# Mutating a minibinder against a LuxR-family regulator

The target is a LuxR-family two-component transcriptional regulator from the Enterobacter cloacae complex.

Target sequence: MEEVIYVIDDDDAYRSFVVQFLTAAGYQTFDFSNAEEFLSSPIVDHPSCLILELNLPRMNGFDVMDALKARGCAIPVLILTKSGSIPACVRAMKAGARDFLTKPVEPEQLLRVVNEVLIDATNHFLEQQRLFELCKKLPGVDAT

Starting binder: MRKAEIVPSTSPYAPGWVFIRLTGIDSNGRLVSRDSQIPKRLAERYERKAKRLLKNPKLTLSEVQKIVMREFKAYLQQ

Backbone model:
């Protein structure tokens, strides 16, 4: 099962580092310089997480989290932002972010958090697939 | 001939980390590579692991890289 990481960050240099680092950690990555491009892209049917900068032009990271909620998308969100304040952290966590990290992040800490989140996402994905397969075996159940 | 080697990293965002670079030749005769990013203090340990795994011809470079990183990530969770 291929674990997928989406990265939204308008800082090209830092985004490139995160992508290279996590690719070299064995994850499949997709990166975006803006929120609109991410929200227009299909999310793969794999265990995944989103690494999200809060300070983005036009649609900020809070807008992204709101859009995901409105779509019923439960992808775990890890905030990784230069704009780390206690109020921003509280707001992000209340909005459902799984964790909140400030730049510059220690690479070992980033890897620990991502690894833990994706282990949990994989377990959740496998359970949902098991339930889906069980529902397919029941007569008259609509799988939509 | 496939190999593993420790390659310096110059990223300002990951001081004290190196790459373990796996290289080989694909069916078209072209060089291919995969990198594993490892703390320098552990580089020799995971280079040795990668070299042992490369002895198995059924493992691709990508599969070796993922095994190495899975083992390192498990180490981090201890």

Nothing here is measured: all structures and all effects on binding are a model's predictions.

## 1. S36M/L76H

With S36M/L76H, the binder ranks far lower than the starting design, which remains the reference, the best design so far. On the binder's second helix, L76 lies against target E108 and L111 and makes a backbone hydrogen bond to R112. Histidine hydrogen-bonds to E108 but gives up the rest. M36, like the serine, only grazes target A24, yet neighbouring binder Q37 loses its backbone hydrogen bond to that residue. Either mutation could be responsible.

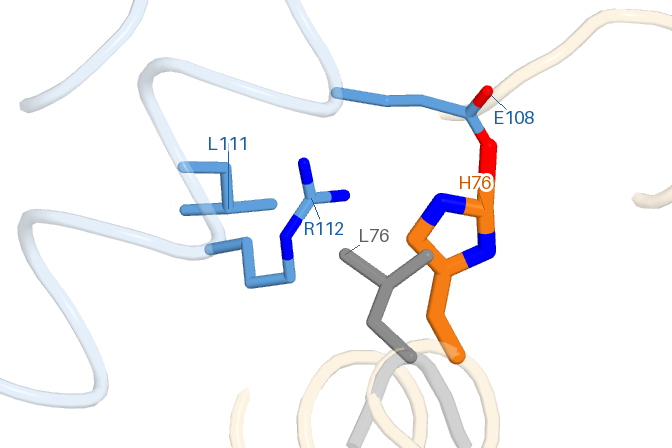
L76H beside target E108, L111 and R112, with the old side chain gray, the new one orange and the target's residues blue. In every panel, a dashed line is a polar contact in that particular model; the text goes by what most predictions agree on, which may be fewer bonds.

## 2. Y13S/F72Y

Predicted affinity decreases sharply with Y13S/F72Y. Binder loop residue Y13 rests against the target's aromatic Y14 and F17, whereas serine reaches only F17. On the second helix, Y72 retains target L111 and adds a hydrogen bond to E108. Binder A14 also leaves F17, and binder Q65 loses its hydrogen bond to target A24. Poorer loop packing is a plausible cause, though neither mutation is isolated.

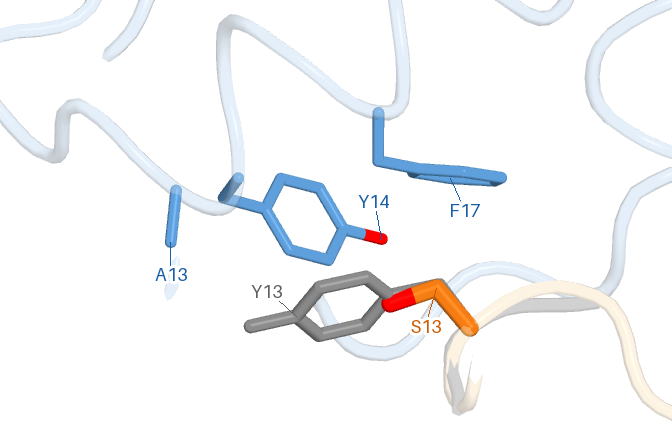
Y13S with target A13, Y14 and F17.

## 3. A14L

The A14L variant ranks lower than the reference. Leucine extends this loop position's reach from target F17 to F21 and P107, and binder K73 gains a backbone hydrogen bond to target N115. However, binder Q65 loses its bond to the backbone of target A24. The added nonpolar contact may come at the price of a less favorable fit elsewhere.

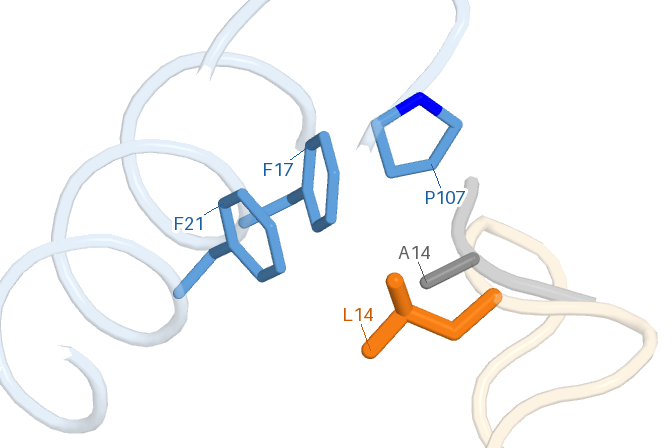
A14L with target F17, F21 and P107.

## 4. S36A

Computed binding goes up with S36A, and this variant becomes the reference. Position 36, on the binder's third strand, only brushes target A24 with either side chain, so the contacts do not explain the gain.

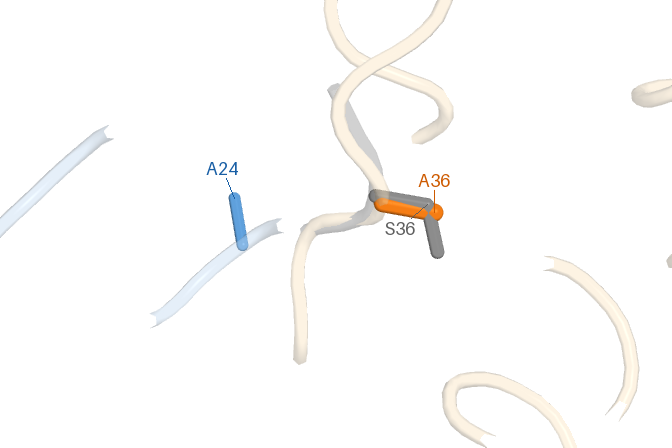
S36A beside target A24.

## 5. Y13V

Y13V, added to the new reference, makes the modelled interface deteriorate severely. Tyrosine covers target Y14 and F17, but with valine the binder can no longer be placed reliably. A short, branched side chain probably cannot replace a broad ring against these aromatic residues, even though it is hydrophobic.

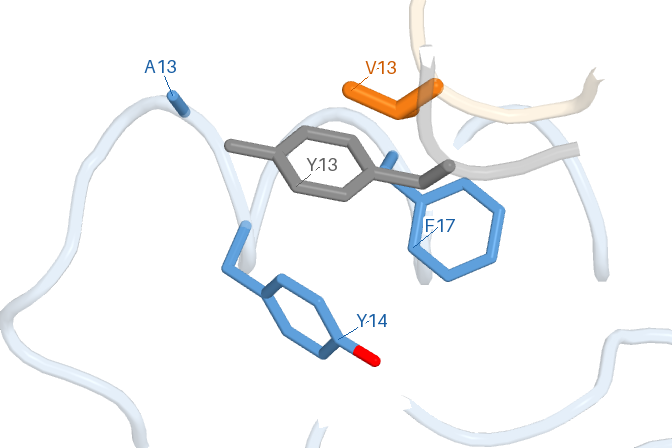
Y13V with target A13, Y14 and F17.

## 6. D35Q

With D35Q, predicted affinity decreases. The mutation removes a negative charge from the binder's third strand, where aspartate and glutamine alike make only marginal contact with target A24. No change in contacts accounts for the loss, and D35 stays.

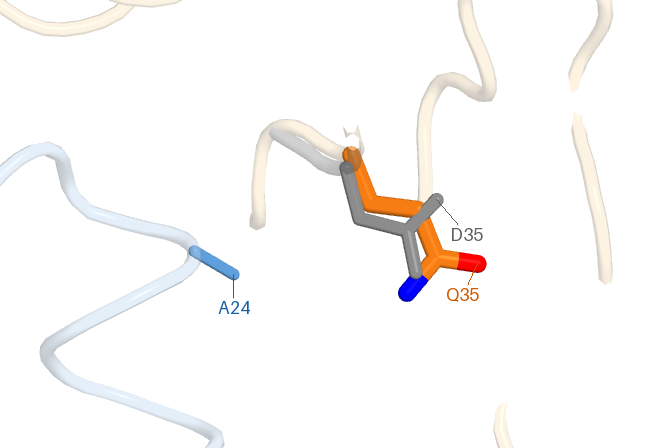
D35Q beside target A24.

## 7. A36H/Q37T

The third-strand pair A36H/Q37T ranks lower. H36 remains at the fringe of target A24. T37 preserves glutamine's packing against target F21 and A24 and its backbone hydrogen bond with A24, and also reaches A25. Binder A14 and Q77 gain contacts with target P107 and R112, respectively, but binder Q65 loses its bond to A24 and K73 leaves target L111. These losses may outweigh the gains, though neither mutation can be singled out.

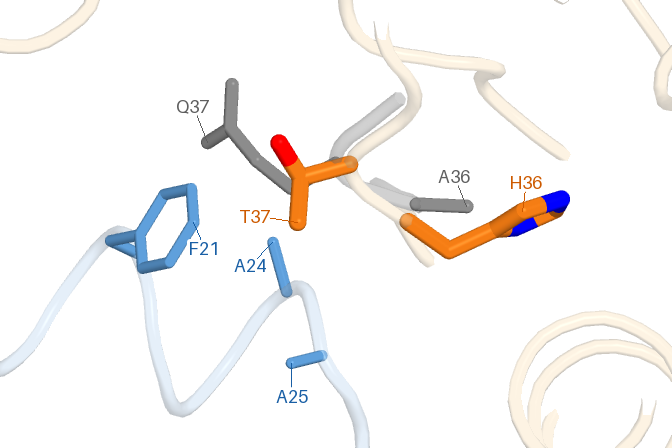
Q37T and A36H with target F21, A24 and A25.

## 8. W17F/F19L

Computed binding is essentially unchanged by W17F/F19L, so the reference stands. Both positions are on the binder's second strand. Phenylalanine at 17 holds tryptophan's contacts with target F21, P107 and E108 and adds L111, while leucine at 19 loses target Q20 and scarcely reaches A24. Binder A14 gains F21 and P107 as binder F72 and K73 withdraw from L111. The changes appear to cancel.

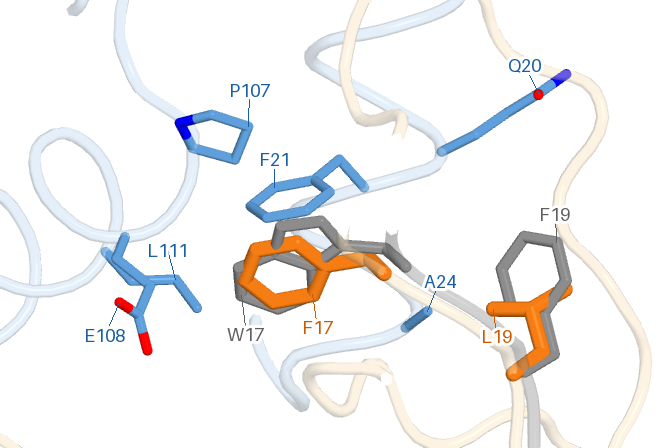
W17F and F19L with target Q20, F21, A24, P107, E108 and L111.

## 9. A14L/L76R

A14L/L76R brings a large decrease in predicted affinity. In the reference, binder A14 meets target F17, and L76 lies against target E108 and L111. The variant has no dependable bound arrangement to compare. Arginine would put a positive charge near nonpolar L111 and the target's own R112, which may compound the cost already seen for A14L alone.

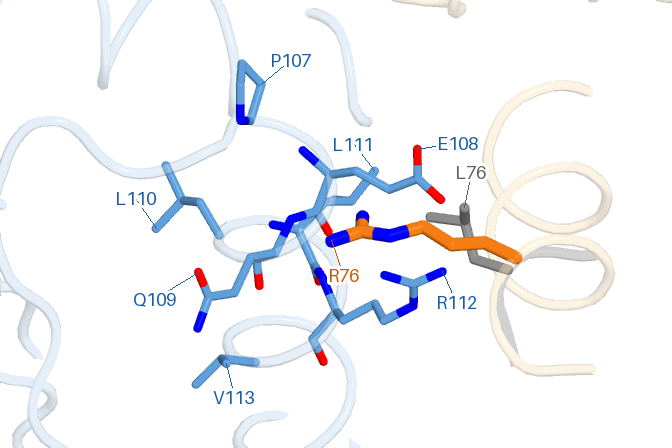
L76R, with the variant overlaid on the reference pose, near target E108, L111 and R112.

## 10. A36I/M69F

The modelled interface deteriorates greatly with A36I/M69F, leaving the binder's position uncertain. Beforehand, binder A36 skims target A24, and M69, on the second helix, fits against target A25. A branched isoleucine or a rigid ring might prevent a close approach to these small alanines, but their effects cannot be separated.

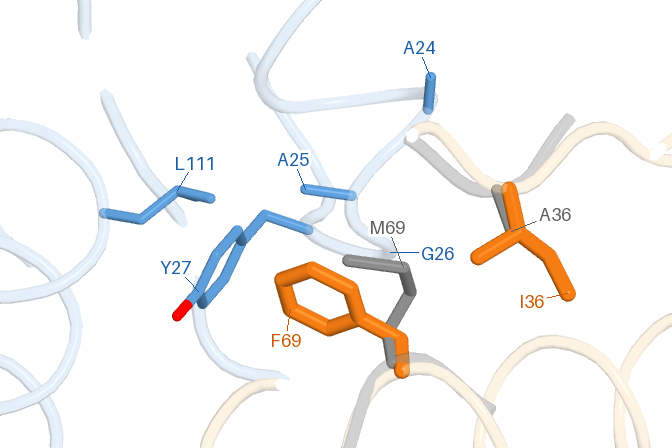
M69F and A36I with target A24, A25, G26, Y27 and L111.

## 11. Q77M

Predicted affinity increases with Q77M, which joins S36A in the reference. Near the end of the binder's second helix, glutamine makes only glancing contact with target R112, N115 and E116. Methionine settles against R112 and E116, and binder L76 now also packs against R112. The flexible, nonpolar side chain probably suits the hydrocarbon stems of these charged residues.

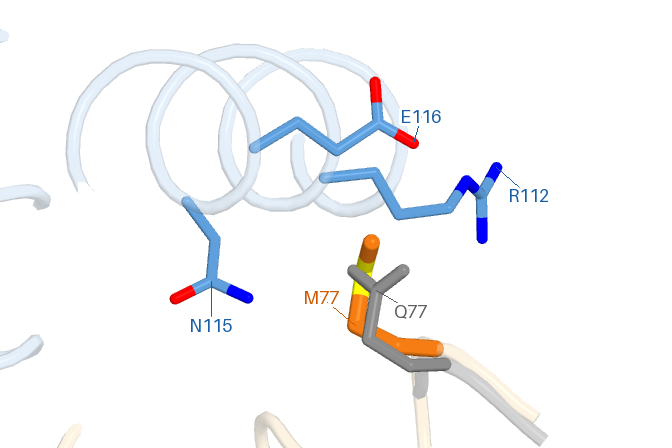
Q77M with target R112, N115 and E116.

## 12. Q65E

Q65E sends computed binding steeply down. From the binder's second helix, glutamine hydrogen-bonds to the backbone of target T23 and A24. Glutamate hardly engages either, and binder K73 loses target L111. Although similar in shape, a carboxylate cannot donate hydrogen bonds to backbone carbonyls as an amide can, which likely explains the result.

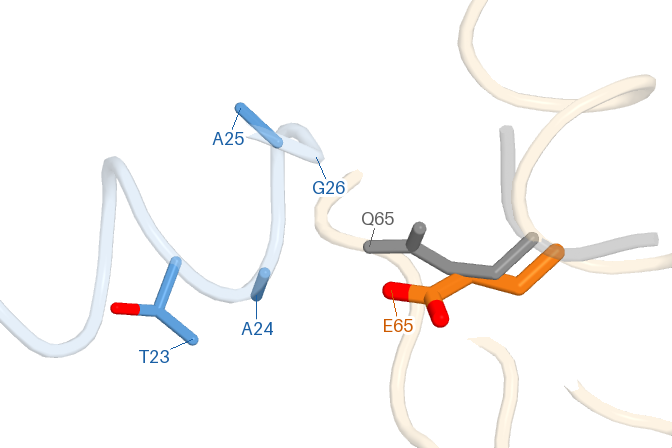
Q65E with target T23, A24, A25 and G26.

## 13. Y13D/D35E

The Y13D/D35E variant ranks far lower, and no trustworthy complex emerges. Aspartate replaces the ring that covers target Y14 and F17 with a small, charged group, while D35E lengthens a side chain on the margin of target A24. The Y13V result makes position 13 the likelier cause, though D35E may contribute.

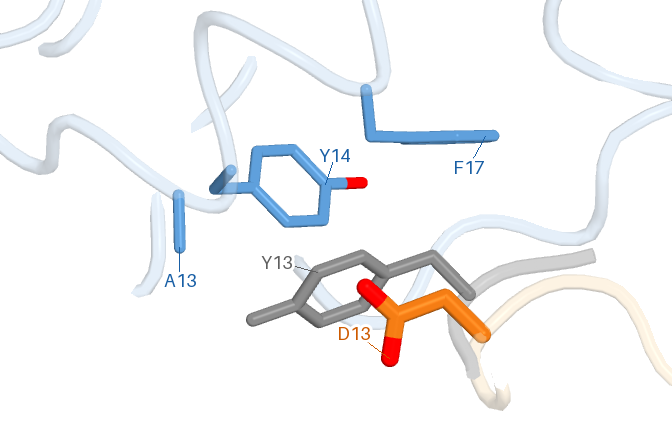
Y13D, with the variant overlaid on the reference pose, near target A13, Y14 and F17.

## 14. Q65L

Under Q65L, the modelled interface deteriorates markedly. Leucine cannot make glutamine's hydrogen bonds to target T23 and A24, and finds no lasting contact instead. Binder F19 and Q37 also part from A24, breaking the backbone hydrogen bond at position 37. Together with Q65E, this suggests that the amide anchors the surrounding interface.

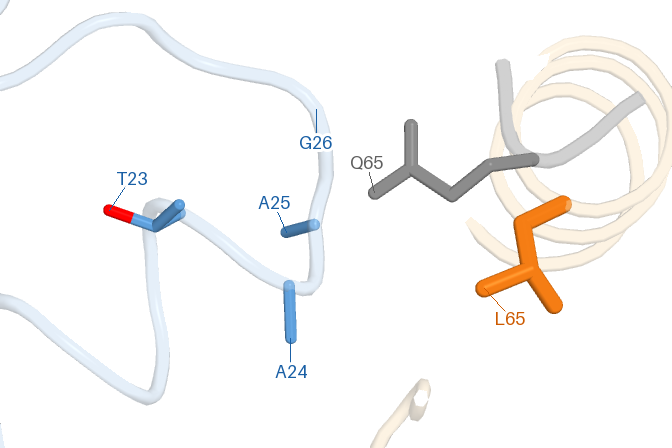
Q65L with target T23, A24, A25 and G26.

## 15. M69R/L76F

Computed binding goes down drastically with M69R/L76F. In the reference, binder M69 covers target A25, and L76 fits among target E108, L111 and R112. The variant's placement is too uncertain to assign contacts. Burying a charge at 69 or fitting a ring at 76 could each unseat the second helix.

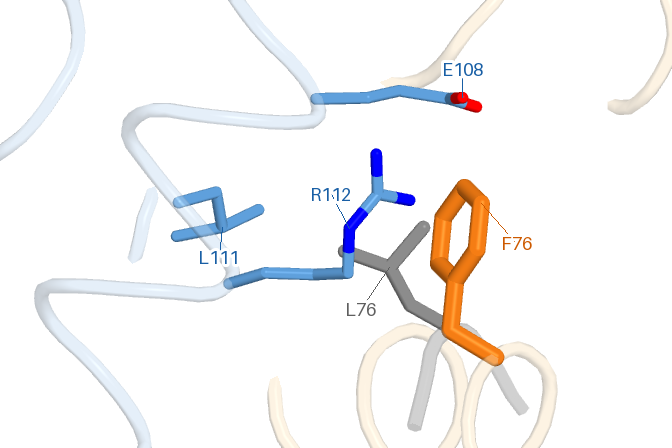
L76F, with the variant overlaid on the reference pose, near target E108, L111 and R112.

## 16. A14M/Q37A

The modelled interface improves with A14M/Q37A, and both mutations enter the reference. Binder M14 reaches target F21 as well as F17. A37 retains the packing against target F21 and A24 and the hydrogen bond with A24, which uses only backbone atoms. Binder Y13 gains target A13, while binder R41 loses its salt bridge to target E108. Flexible methionine may fit better than leucine did, or the smaller residue at 37 may ease packing around F21; the credit belongs to the pair.

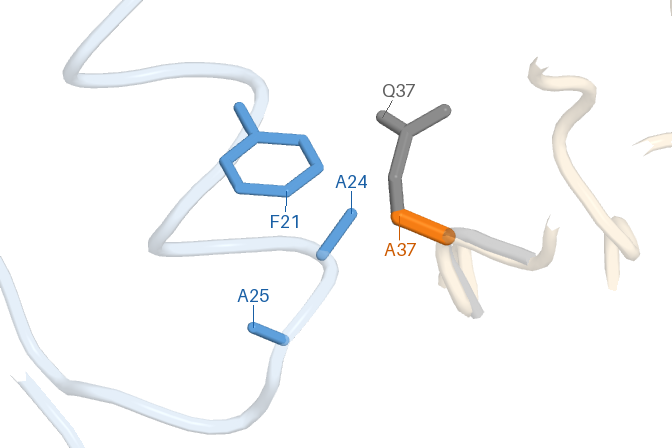
Q37A with target F21, A24 and A25.

## 17. F72I/M77D

F72I/M77D ranks about level with the reference and is not kept. Isoleucine retains little of phenylalanine's contact with target L111, aspartate loses methionine's hold on target R112 and E116, and binder L76 no longer lies against L111 or R112. The contacts do not explain why these losses cost so little, which cautions against treating this packing as essential.

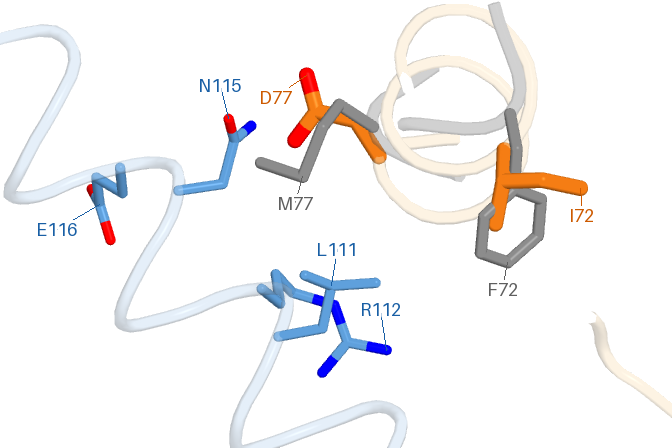
M77D and F72I with target L111, R112, N115 and E116.

## 18. Y13W

Predicted affinity holds roughly steady with Y13W, and the reference keeps tyrosine. Both rings lie against target A13, Y14 and F17. A broad aromatic face therefore seems to matter more at this loop position than the tyrosine hydroxyl.

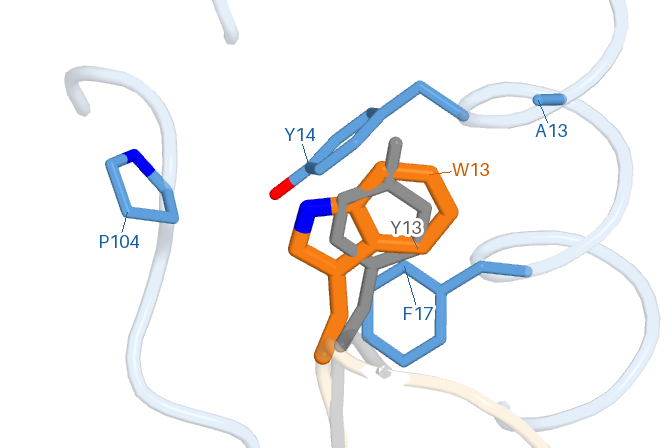
Y13W with target A13, Y14, F17 and P104.

## The final design and what the target favors

The best design carries A14M/S36A/Q37A/Q77M. It ranks far higher than the starting binder, and its interface is predicted with confidence.

Final binder: MRKAEIVPSTSPYMPGWVFIRLTGIDSNGRLVSRDAAIPKRLAERYERKAKRLLKNPKLTLSEVQKIVMREFKAYLMQ

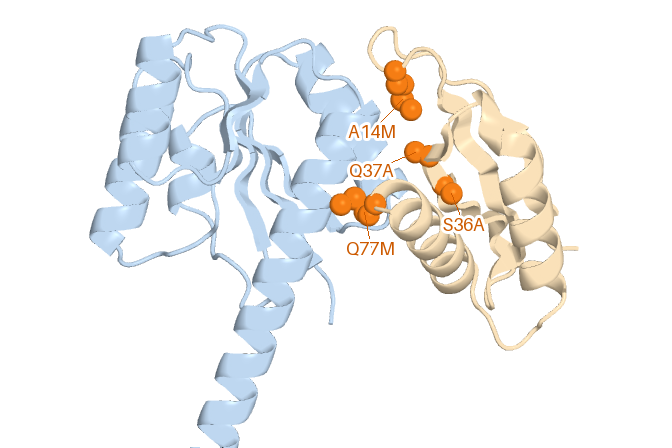
The whole final complex, with the target pale blue, the binder pale orange and the side chains that differ from the start as orange spheres.

The predictions most clearly favor an aromatic ring at binder position 13, against target Y14 and F17, and glutamine at 65, hydrogen-bonded to the backbone of target T23 and A24. They disfavor small replacements at 13, and both glutamate and leucine at 65.

Along the target helix bearing F17, F21 and A24, the favored binder presents mainly nonpolar side chains: M14 paired with A37, the rings of W17 and F19, and M69 against target A25. Binder A37 supplies a backbone hydrogen bond to A24, and K73 bonds to target A25 and Y27, although K73 itself is never varied. At the binder's edge, alanine is preferred at 36 and aspartate over glutamine at 35, for reasons the contacts leave open.

Facing target L111, R112 and E116, the predictions favor keeping binder L76 and choosing methionine over glutamine at 77, although positions 72 and 77 tolerate a joint change. Bulky residues at 36, phenylalanine or arginine at 69, and histidine, arginine or phenylalanine at 76 are best avoided, with the caveat that each appears only in a double mutation. Extra contact alone is a poor guide: A14L touches more of the target yet ranks lower, so added packing is most promising where it leaves the hydrogen bonds around target A24 intact.